# A minibinder for a DUF5666 domain-containing protein

The starting design is a 71-residue minibinder with a helix and three strands, and it has no reliably predicted position on its target, a DUF5666 domain-containing protein from Verrucomicrobiota. Every structure and every effect of a mutation described here is inferred by computation, not measured.

Target sequence: MKAGNFNTIFCAWLASLSLGQAATQLPLTIETLAGKAEAVVHGKVKGMTCKRDATGRIFTEVQLKLTETLKGKPSGEVFRLIHGGGILGGKRSRSVADPKFKIGEEVVVFVVFNSRGEAIPVGMNQGRFEVFRPVASGEAMVRNPFHGLAKRNDGRAVFKRALGQAQPLTLSELKRRIRRAAK

Starting design: MTKKEIAELVKESAKKAGKEYAKNKGLSEKEYEISVKEVVDDGGGKYIVGLEVELKKTKEKKYLLVMVTLN

Folding the sequences together gives this model.
């Protein structure tokens, strides 16, 4: 019975997840992320609000100052998305697989909308690209867990062959690929 | 956790994901060998692991990447 198993096994499972749990993911291409997404937005994290849903579960709403909509209909000054977990009233709920956000961070986010119209990241933490600007060049660069990696491949052909993403990735090129995939 | 314990958790977590991938492709555990070929520390508790899956009968090899995130 689902309810009985939920009480004991679920609690132990959650404690294990909170104390060093490993989440695993296979790579998604930018084209796959864009195809799955109902909207793709570029913005800066303005704020985060931890909330409780009707069942008492803790989740986090992230507010982005919207710079540009790359796919879909989002408009206006602020774009909101949600993910599981957060800290509310001294209680903590962790979401290991969701993307993590910090106030002031510039991002590109791939989302779908649930039945309530709330935006939710696609591909877990793969659905968030960090935007950063190296001081020397000034050109905006991006990365997510599998794309735009700046680290040298230490001569390991497997890594280069498998990812093809050992190369830096510009924000302009990411946008081009999203727009192309959105057609 | 020690660096050694982290490395083992990362490798075992990645191999578990690779076995699930193989199962979803219709392979039983008897049909393949799986080995870790590369681990790249991407910072912030994230590791990218290169796995090799070798079919025992044909010796065909496939390379699979898995990201492991520790919290």

Each variant is built from the current lead, initially the starting design, and compared with it.

## The binder's helix and strands

Does p.Glu38Trp weaken the interaction between the binder and the target? Yes, it is predicted to weaken it. The mutation replaces an acid on the binder's first strand with a large aromatic ring. Neither design can be placed on the target with confidence, so no particular contact accounts for the loss.

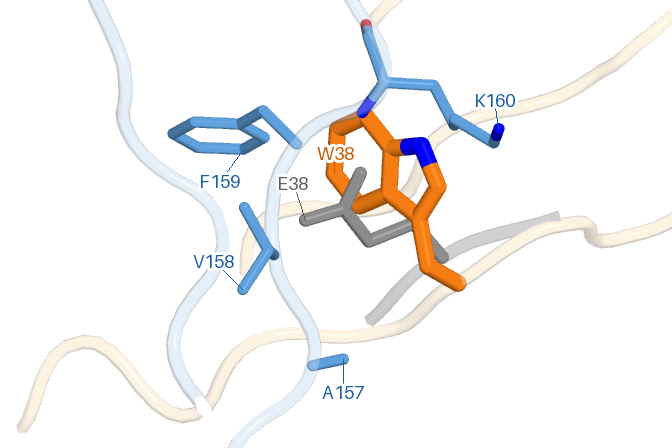
Close-up of p.Glu38Trp, with the old side chain in gray, the new one in orange and target residues Ala157, Val158, Phe159 and Lys160 in blue. Throughout, dashed lines are the polar contacts of just the one model drawn; the discussion ignores those that don't recur across predictions.

Is the variant with p.Tyr21Thr and p.Leu65Tyr going to bind the target worse? Yes, worse, according to the prediction. The binder loses an aromatic ring from its helix and gains one on its third strand. Its position is uncertain before and after, and because the mutations come together, neither can be blamed alone.

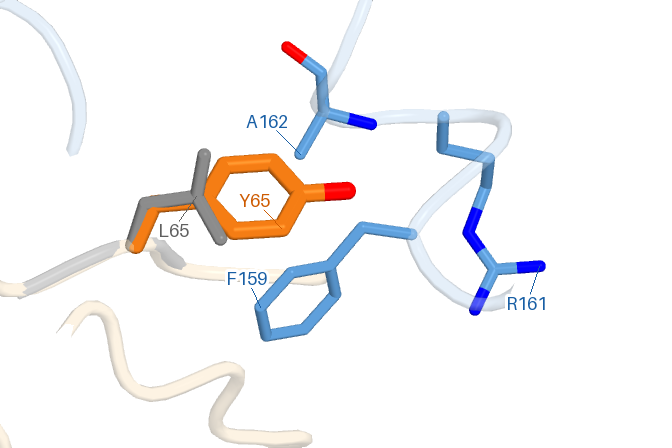
The p.Leu65Tyr site, with the old binder laid onto the new pose and target Phe159, Arg161 and Ala162 drawn.

Is p.Ser13Glu likely to be harmful to binding? No, it is predicted to be about neutral. A small hydroxyl side chain on the binder's helix becomes a longer, negatively charged one. Neither has dependable contacts to interpret, and the mutation is not carried forward.

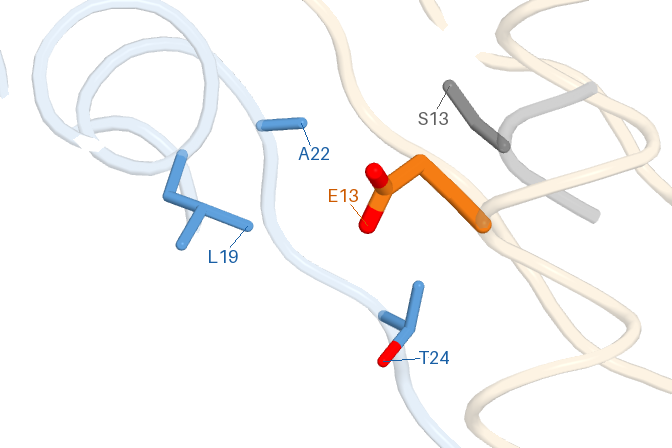
The p.Ser13Glu site with target Leu19, Ala22 and Thr24.

Is the p.Met67Ile variant worth pursuing for binding? No, it is expected to bind worse. Isoleucine keeps this third-strand position hydrophobic, but it is shorter than methionine and branches next to the backbone. With no settled placement for either design, the cause is unclear. The starting design remains the current lead.

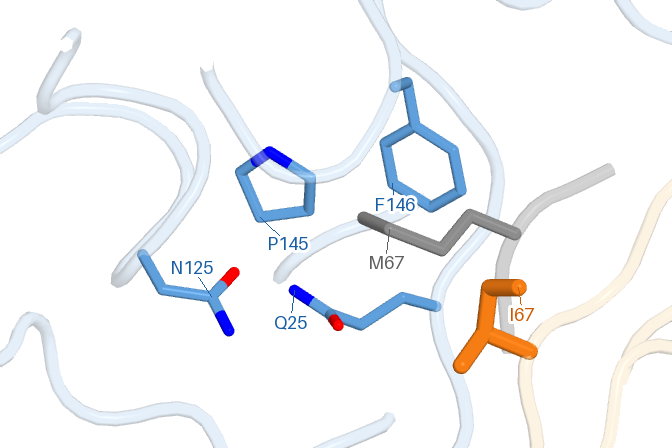
The p.Met67Ile site with target Gln25, Asn125, Pro145 and Phe146.

## The binder's loop and the edges of the interface

Say we engineer p.Gly44Asp into the binder: gain, loss, or no real change in binding? A predicted gain, and this variant becomes the current lead. The binder now takes a defined position, with Asp44, in the loop between its first two strands, just grazing target Lys100. An acid suits a neighbouring lysine, but so faint a contact hardly explains the result. Aspartate may also steady the loop, since it is less flexible than glycine and fits well in turns.

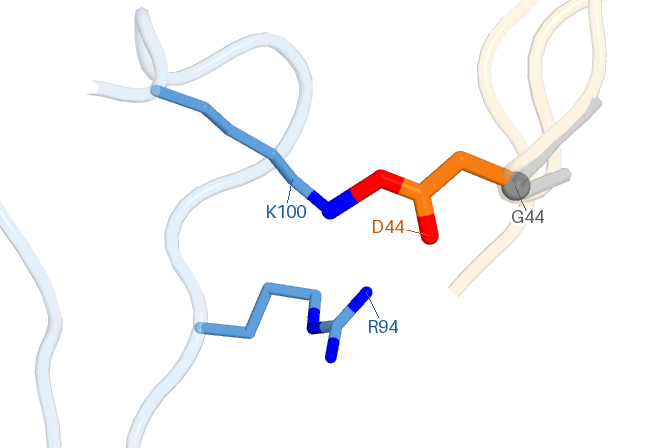
The p.Gly44Asp site, with the old binder laid onto the new pose and target Arg94 and Lys100 drawn.

Do p.Asp44Asn and p.Met67Ile together weaken the interaction? Yes, the modelled interaction weakens. In the current lead, binder Met67 makes a backbone-to-backbone hydrogen bond with target Gln25 and rests against that residue, Pro145 and Phe146. The variant reshapes this side chain, removes the negative charge near target Lys100, and can no longer be placed reliably. Either mutation, or both, could be responsible.

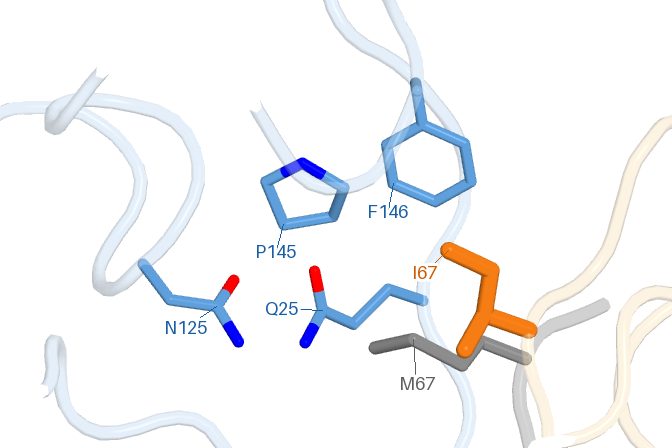
A view of p.Met67Ile with target Gln25, Asn125, Pro145 and Phe146.

Is the p.Leu9Lys variant going to bind the target worse? Yes, its predicted binding is worse. Leu9, on the binder's helix, only brushes target Gln21, yet with lysine there the whole placement becomes uncertain. That slight contact explains little; a charge in place of leucine may instead disturb the binder's own packing.

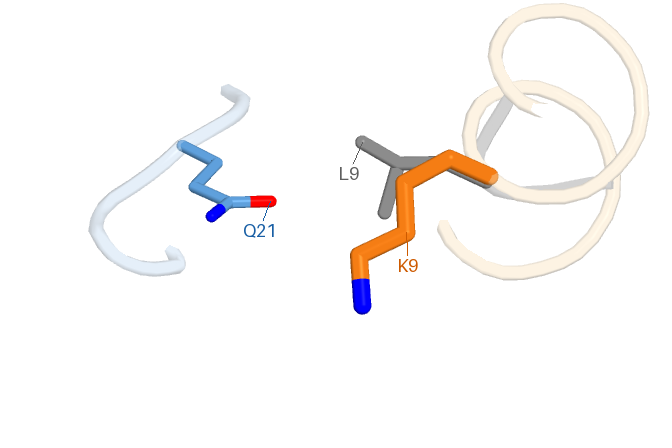
The p.Leu9Lys variant laid onto the earlier pose, with target Gln21 drawn.

Is p.Asp44Glu likely to be harmful to binding? Yes, the prediction is that it does harm. Glutamate keeps the charge of binder Asp44 and adds one methylene group, but the defined pose, with its light touch on target Lys100, is lost. This suggests that negative charge alone is not enough and that aspartate's shorter side chain suits the loop.

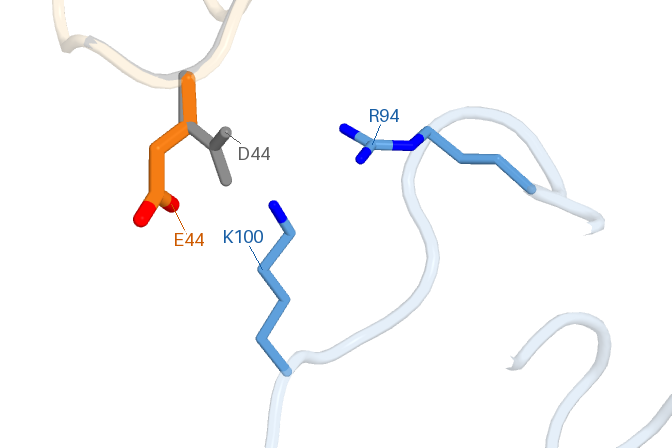
The p.Asp44Glu variant laid onto the earlier pose, with target Arg94 and Lys100 drawn.

Is the p.Lys62Phe variant worth pursuing for binding? No, it is computed to bind worse. Lys62, on the binder's third strand, makes no consistent contact with the target, and with phenylalanine there the binder has no dependable position. The contacts do not explain this loss.

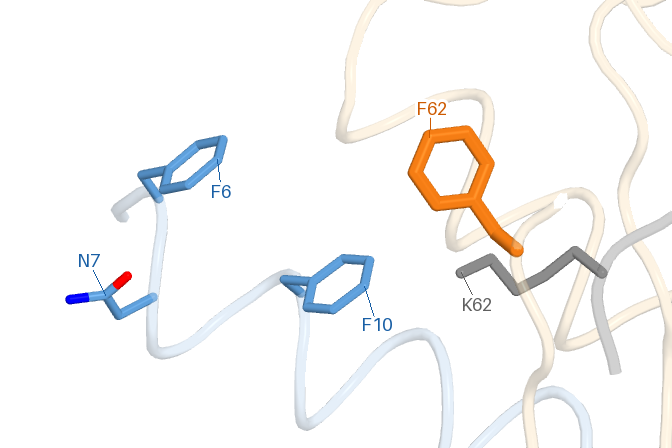
The p.Lys62Phe site with target Phe6, Asn7 and Phe10.

Say we put p.Lys62Tyr into the binder: gain, loss, or no real change? A loss in predicted binding. Tyrosine is more polar than phenylalanine, but it too leaves the placement unresolved. Since both rings fare worse than a lysine with no steady target partner, the binder itself may prefer a flexible, charged residue here. The current lead still carries only p.Gly44Asp.

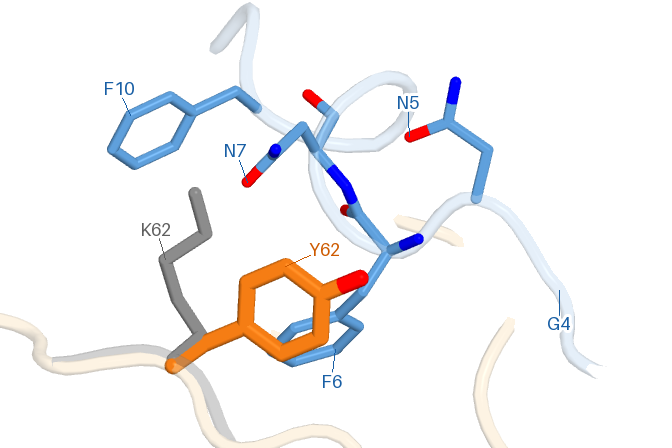
The p.Lys62Tyr variant laid onto the earlier pose, with target Gly4, Asn5, Phe6, Asn7 and Phe10 drawn.

## The hydrophobic surface around target Leu26 and Phe146

Does p.Leu65Pro weaken the interaction between the binder and the target? No, the interaction is predicted to tighten, and the mutation joins p.Gly44Asp in the current lead. Leu65, on the binder's third strand, lies against target Phe146, Phe159, Leu163 and Gln165. Proline keeps Phe146 and Leu163, gives up the other two and picks up target Pro27. Proline often disrupts strands because it lacks a backbone NH and restricts backbone rotation, but here its compact ring may fit the hydrophobic patch better or hold the strand in a useful shape.

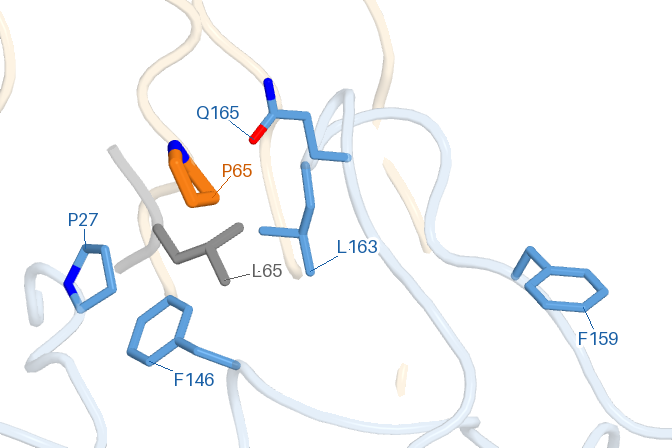
The p.Leu65Pro site with target Pro27, Phe146, Phe159, Leu163 and Gln165.

Is the p.Tyr21Phe variant going to bind the target worse? No, it is expected to bind about equally. At this position on the binder's helix, either ring leans on target Leu26, which suggests that the ring supplies the contact and the hydroxyl adds little. The current lead keeps Tyr21.

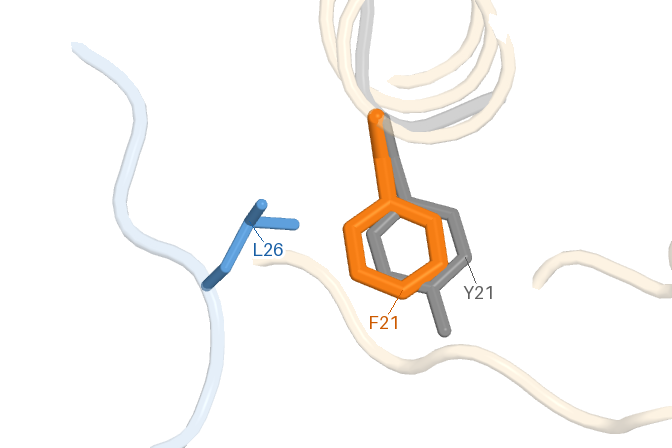
The p.Tyr21Phe site, with the old binder laid onto the new pose and target Leu26 drawn.

## The strand pairing and its charged flanks

Is the combination of p.Lys46Val and p.Thr69Ser likely to be harmful to binding? No, it is predicted to be strongly beneficial, and both mutations enter the current lead. Lys46, on the binder's second strand, holds a positive charge close to target Lys100; valine removes that charge and lightly touches target Asn125. On the third strand, Ser69 keeps threonine's backbone hydrogen bond with target Ala23, while its packing moves from target Val96 to Ala97.

The binder also shifts as a whole. Its Ile48 now meets target Pro145, its Met67 reaches target Gln126, and its Tyr63 forms a hydrogen bond to the backbone of target Gly164. Relief of charge repulsion is a plausible reason for the gain, as is a closer fit with the smaller serine, but no variant separates the two.

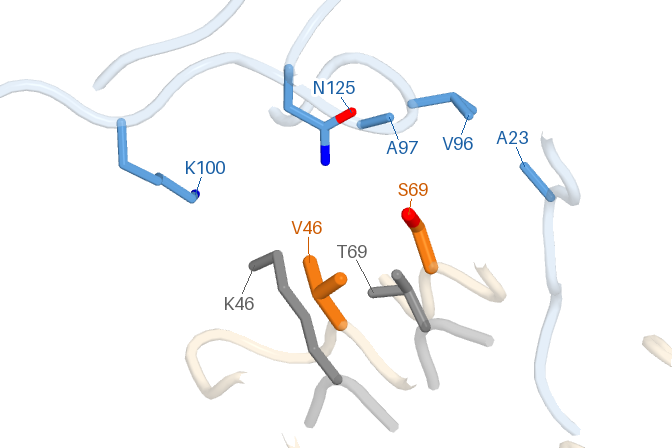
The p.Lys46Val and p.Thr69Ser sites with target Ala23, Val96, Ala97, Lys100 and Asn125.

Is the p.Met67Asp variant worth pursuing for binding? No, it is predicted to bind far worse. Binder Met67 pairs its backbone with target Gln25 and nestles among that residue, Asn125, Gln126, Pro145 and Phe146. With aspartate, no reliable pose remains. A short, charged side chain probably cannot fill this partly hydrophobic site, and shedding its water to enter would be costly.

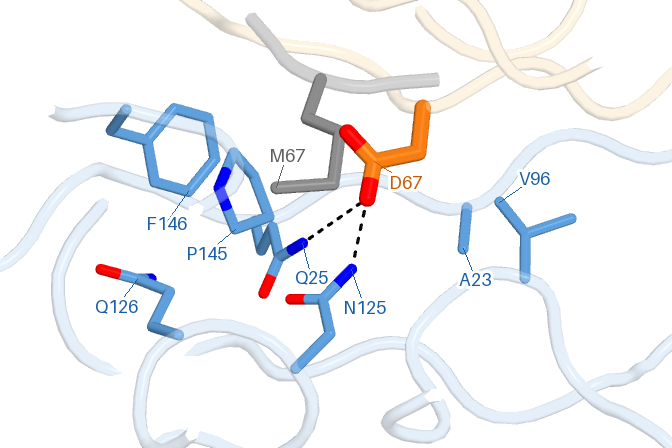
The p.Met67Asp site with target residues including Gln25, Asn125, Gln126, Pro145 and Phe146.

Say we engineer p.Met67Ile into the current lead: gain, loss, or no real change in binding? A large predicted loss. Isoleucine retains the backbone hydrogen bond with target Gln25 and the contacts with Pro145 and Phe146, but no longer packs against Gln25, Asn125 or Gln126. The binder moves, and although its Ile48 gains target Phe159, its Tyr63 loses both target Leu163 and the hydrogen bond to Gly164. Hydrophobic character apparently does not suffice without methionine's reach.

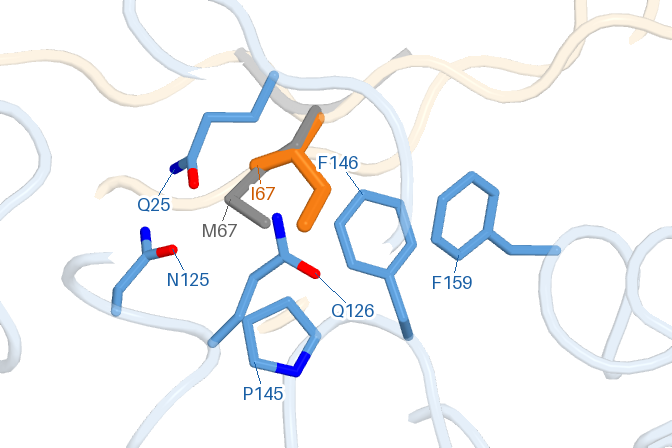
The p.Met67Ile site, with the old binder laid onto the new pose and target Gln25, Asn125, Gln126, Pro145, Phe146 and Phe159 drawn.

Does p.Met67Val weaken the interaction? Yes, the computed interaction weakens greatly. Valine generally favors strands, but it is smaller still than isoleucine, and the binder loses its defined position. Taken together, the replacements suggest that a long, flexible side chain is needed to touch target Pro145 and Phe146 while also reaching Asn125 and Gln126. The current lead keeps Met67.

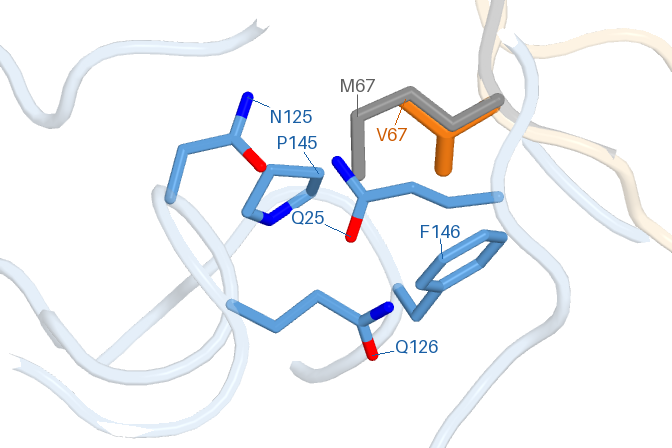
The p.Met67Val variant laid onto the earlier pose, with target Gln25, Asn125, Gln126, Pro145 and Phe146 drawn.

Is the p.Ser69Phe variant going to bind the target worse? Yes, it is expected to bind worse. Binder Phe69 preserves the backbone hydrogen bond with target Ala23 and spreads over Ala23, Gln25, Val96, Ala97 and Asn125, whereas serine packs only against Ala97. However, the pose changes: binder Met67 loses its packing with target Gln25 and Gln126, and binder Tyr63 loses its hydrogen bond to target Gly164. The ring seems to win local contacts at the expense of the wider fit, and serine stays.

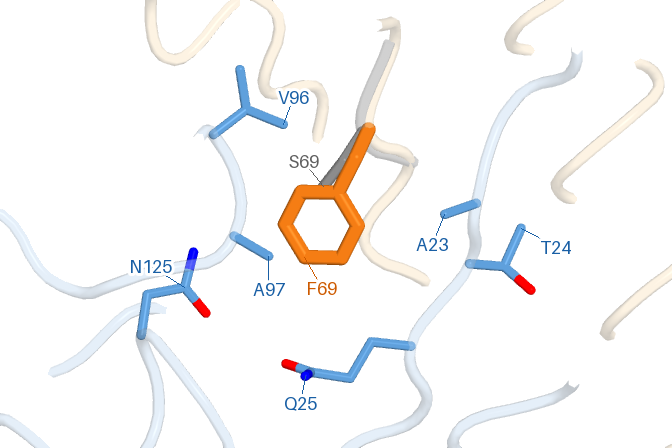
The p.Ser69Phe site, with the old binder laid onto the new pose and target Ala23, Thr24, Gln25, Val96, Ala97 and Asn125 drawn.

Is p.Asp42Val likely to be harmful to binding? Yes, it is predicted to be very harmful. Asp42, on the binder's first strand, forms a salt bridge with target Arg143, while valine finds no consistent partner. As the binder shifts, its Tyr63 trades target Leu163 and the Gly164 hydrogen bond for contact with Phe159, and its Met67 loses target Gln126. The salt bridge probably helps align the whole interface, and aspartate is retained.

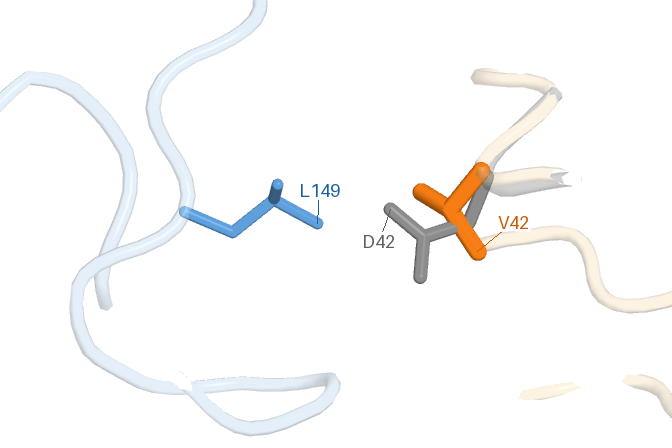
The p.Asp42Val site, with the old binder laid onto the new pose and target Leu149 drawn.

## The whole interface

The best design overall carries p.Gly44Asp, p.Lys46Val, p.Leu65Pro and p.Thr69Ser. It is predicted to bind far better than the starting design, and its interface is modelled with confidence.

Final design: MTKKEIAELVKESAKKAGKEYAKNKGLSEKEYEISVKEVVDDGDGVYIVGLEVELKKTKEKKYLPVMVSLN

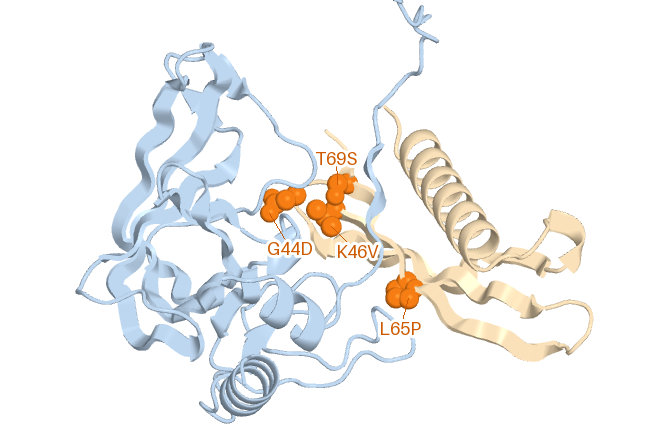
The final complex, with the target in pale blue, the binder in pale orange and the side chains that differ from the start as orange spheres.

The predictions favor a binder whose third strand pairs with the target's backbone, joining binder Met67 to target Gln25 and binder Ser69 to target Ala23. Position 67 does best with long, flexible methionine, and position 69 with a small side chain. Alongside them, binder Ile48 and the compact Pro65 cover target Phe146 and Leu163, binder Tyr63 hydrogen-bonds to target Gly164, and an aromatic ring at binder position 21 rests on target Leu26.

Around this core, the predictions favor an acid at binder position 42 for target Arg143, and aspartate specifically at position 44, near target Lys100. They also favor uncharged valine over lysine at binder position 46, although that evidence is shared with Ser69. They argue against short or branched residues at binder position 67, large rings at 38, 62 and 69, lysine at 9, and giving up the salt bridge at 42.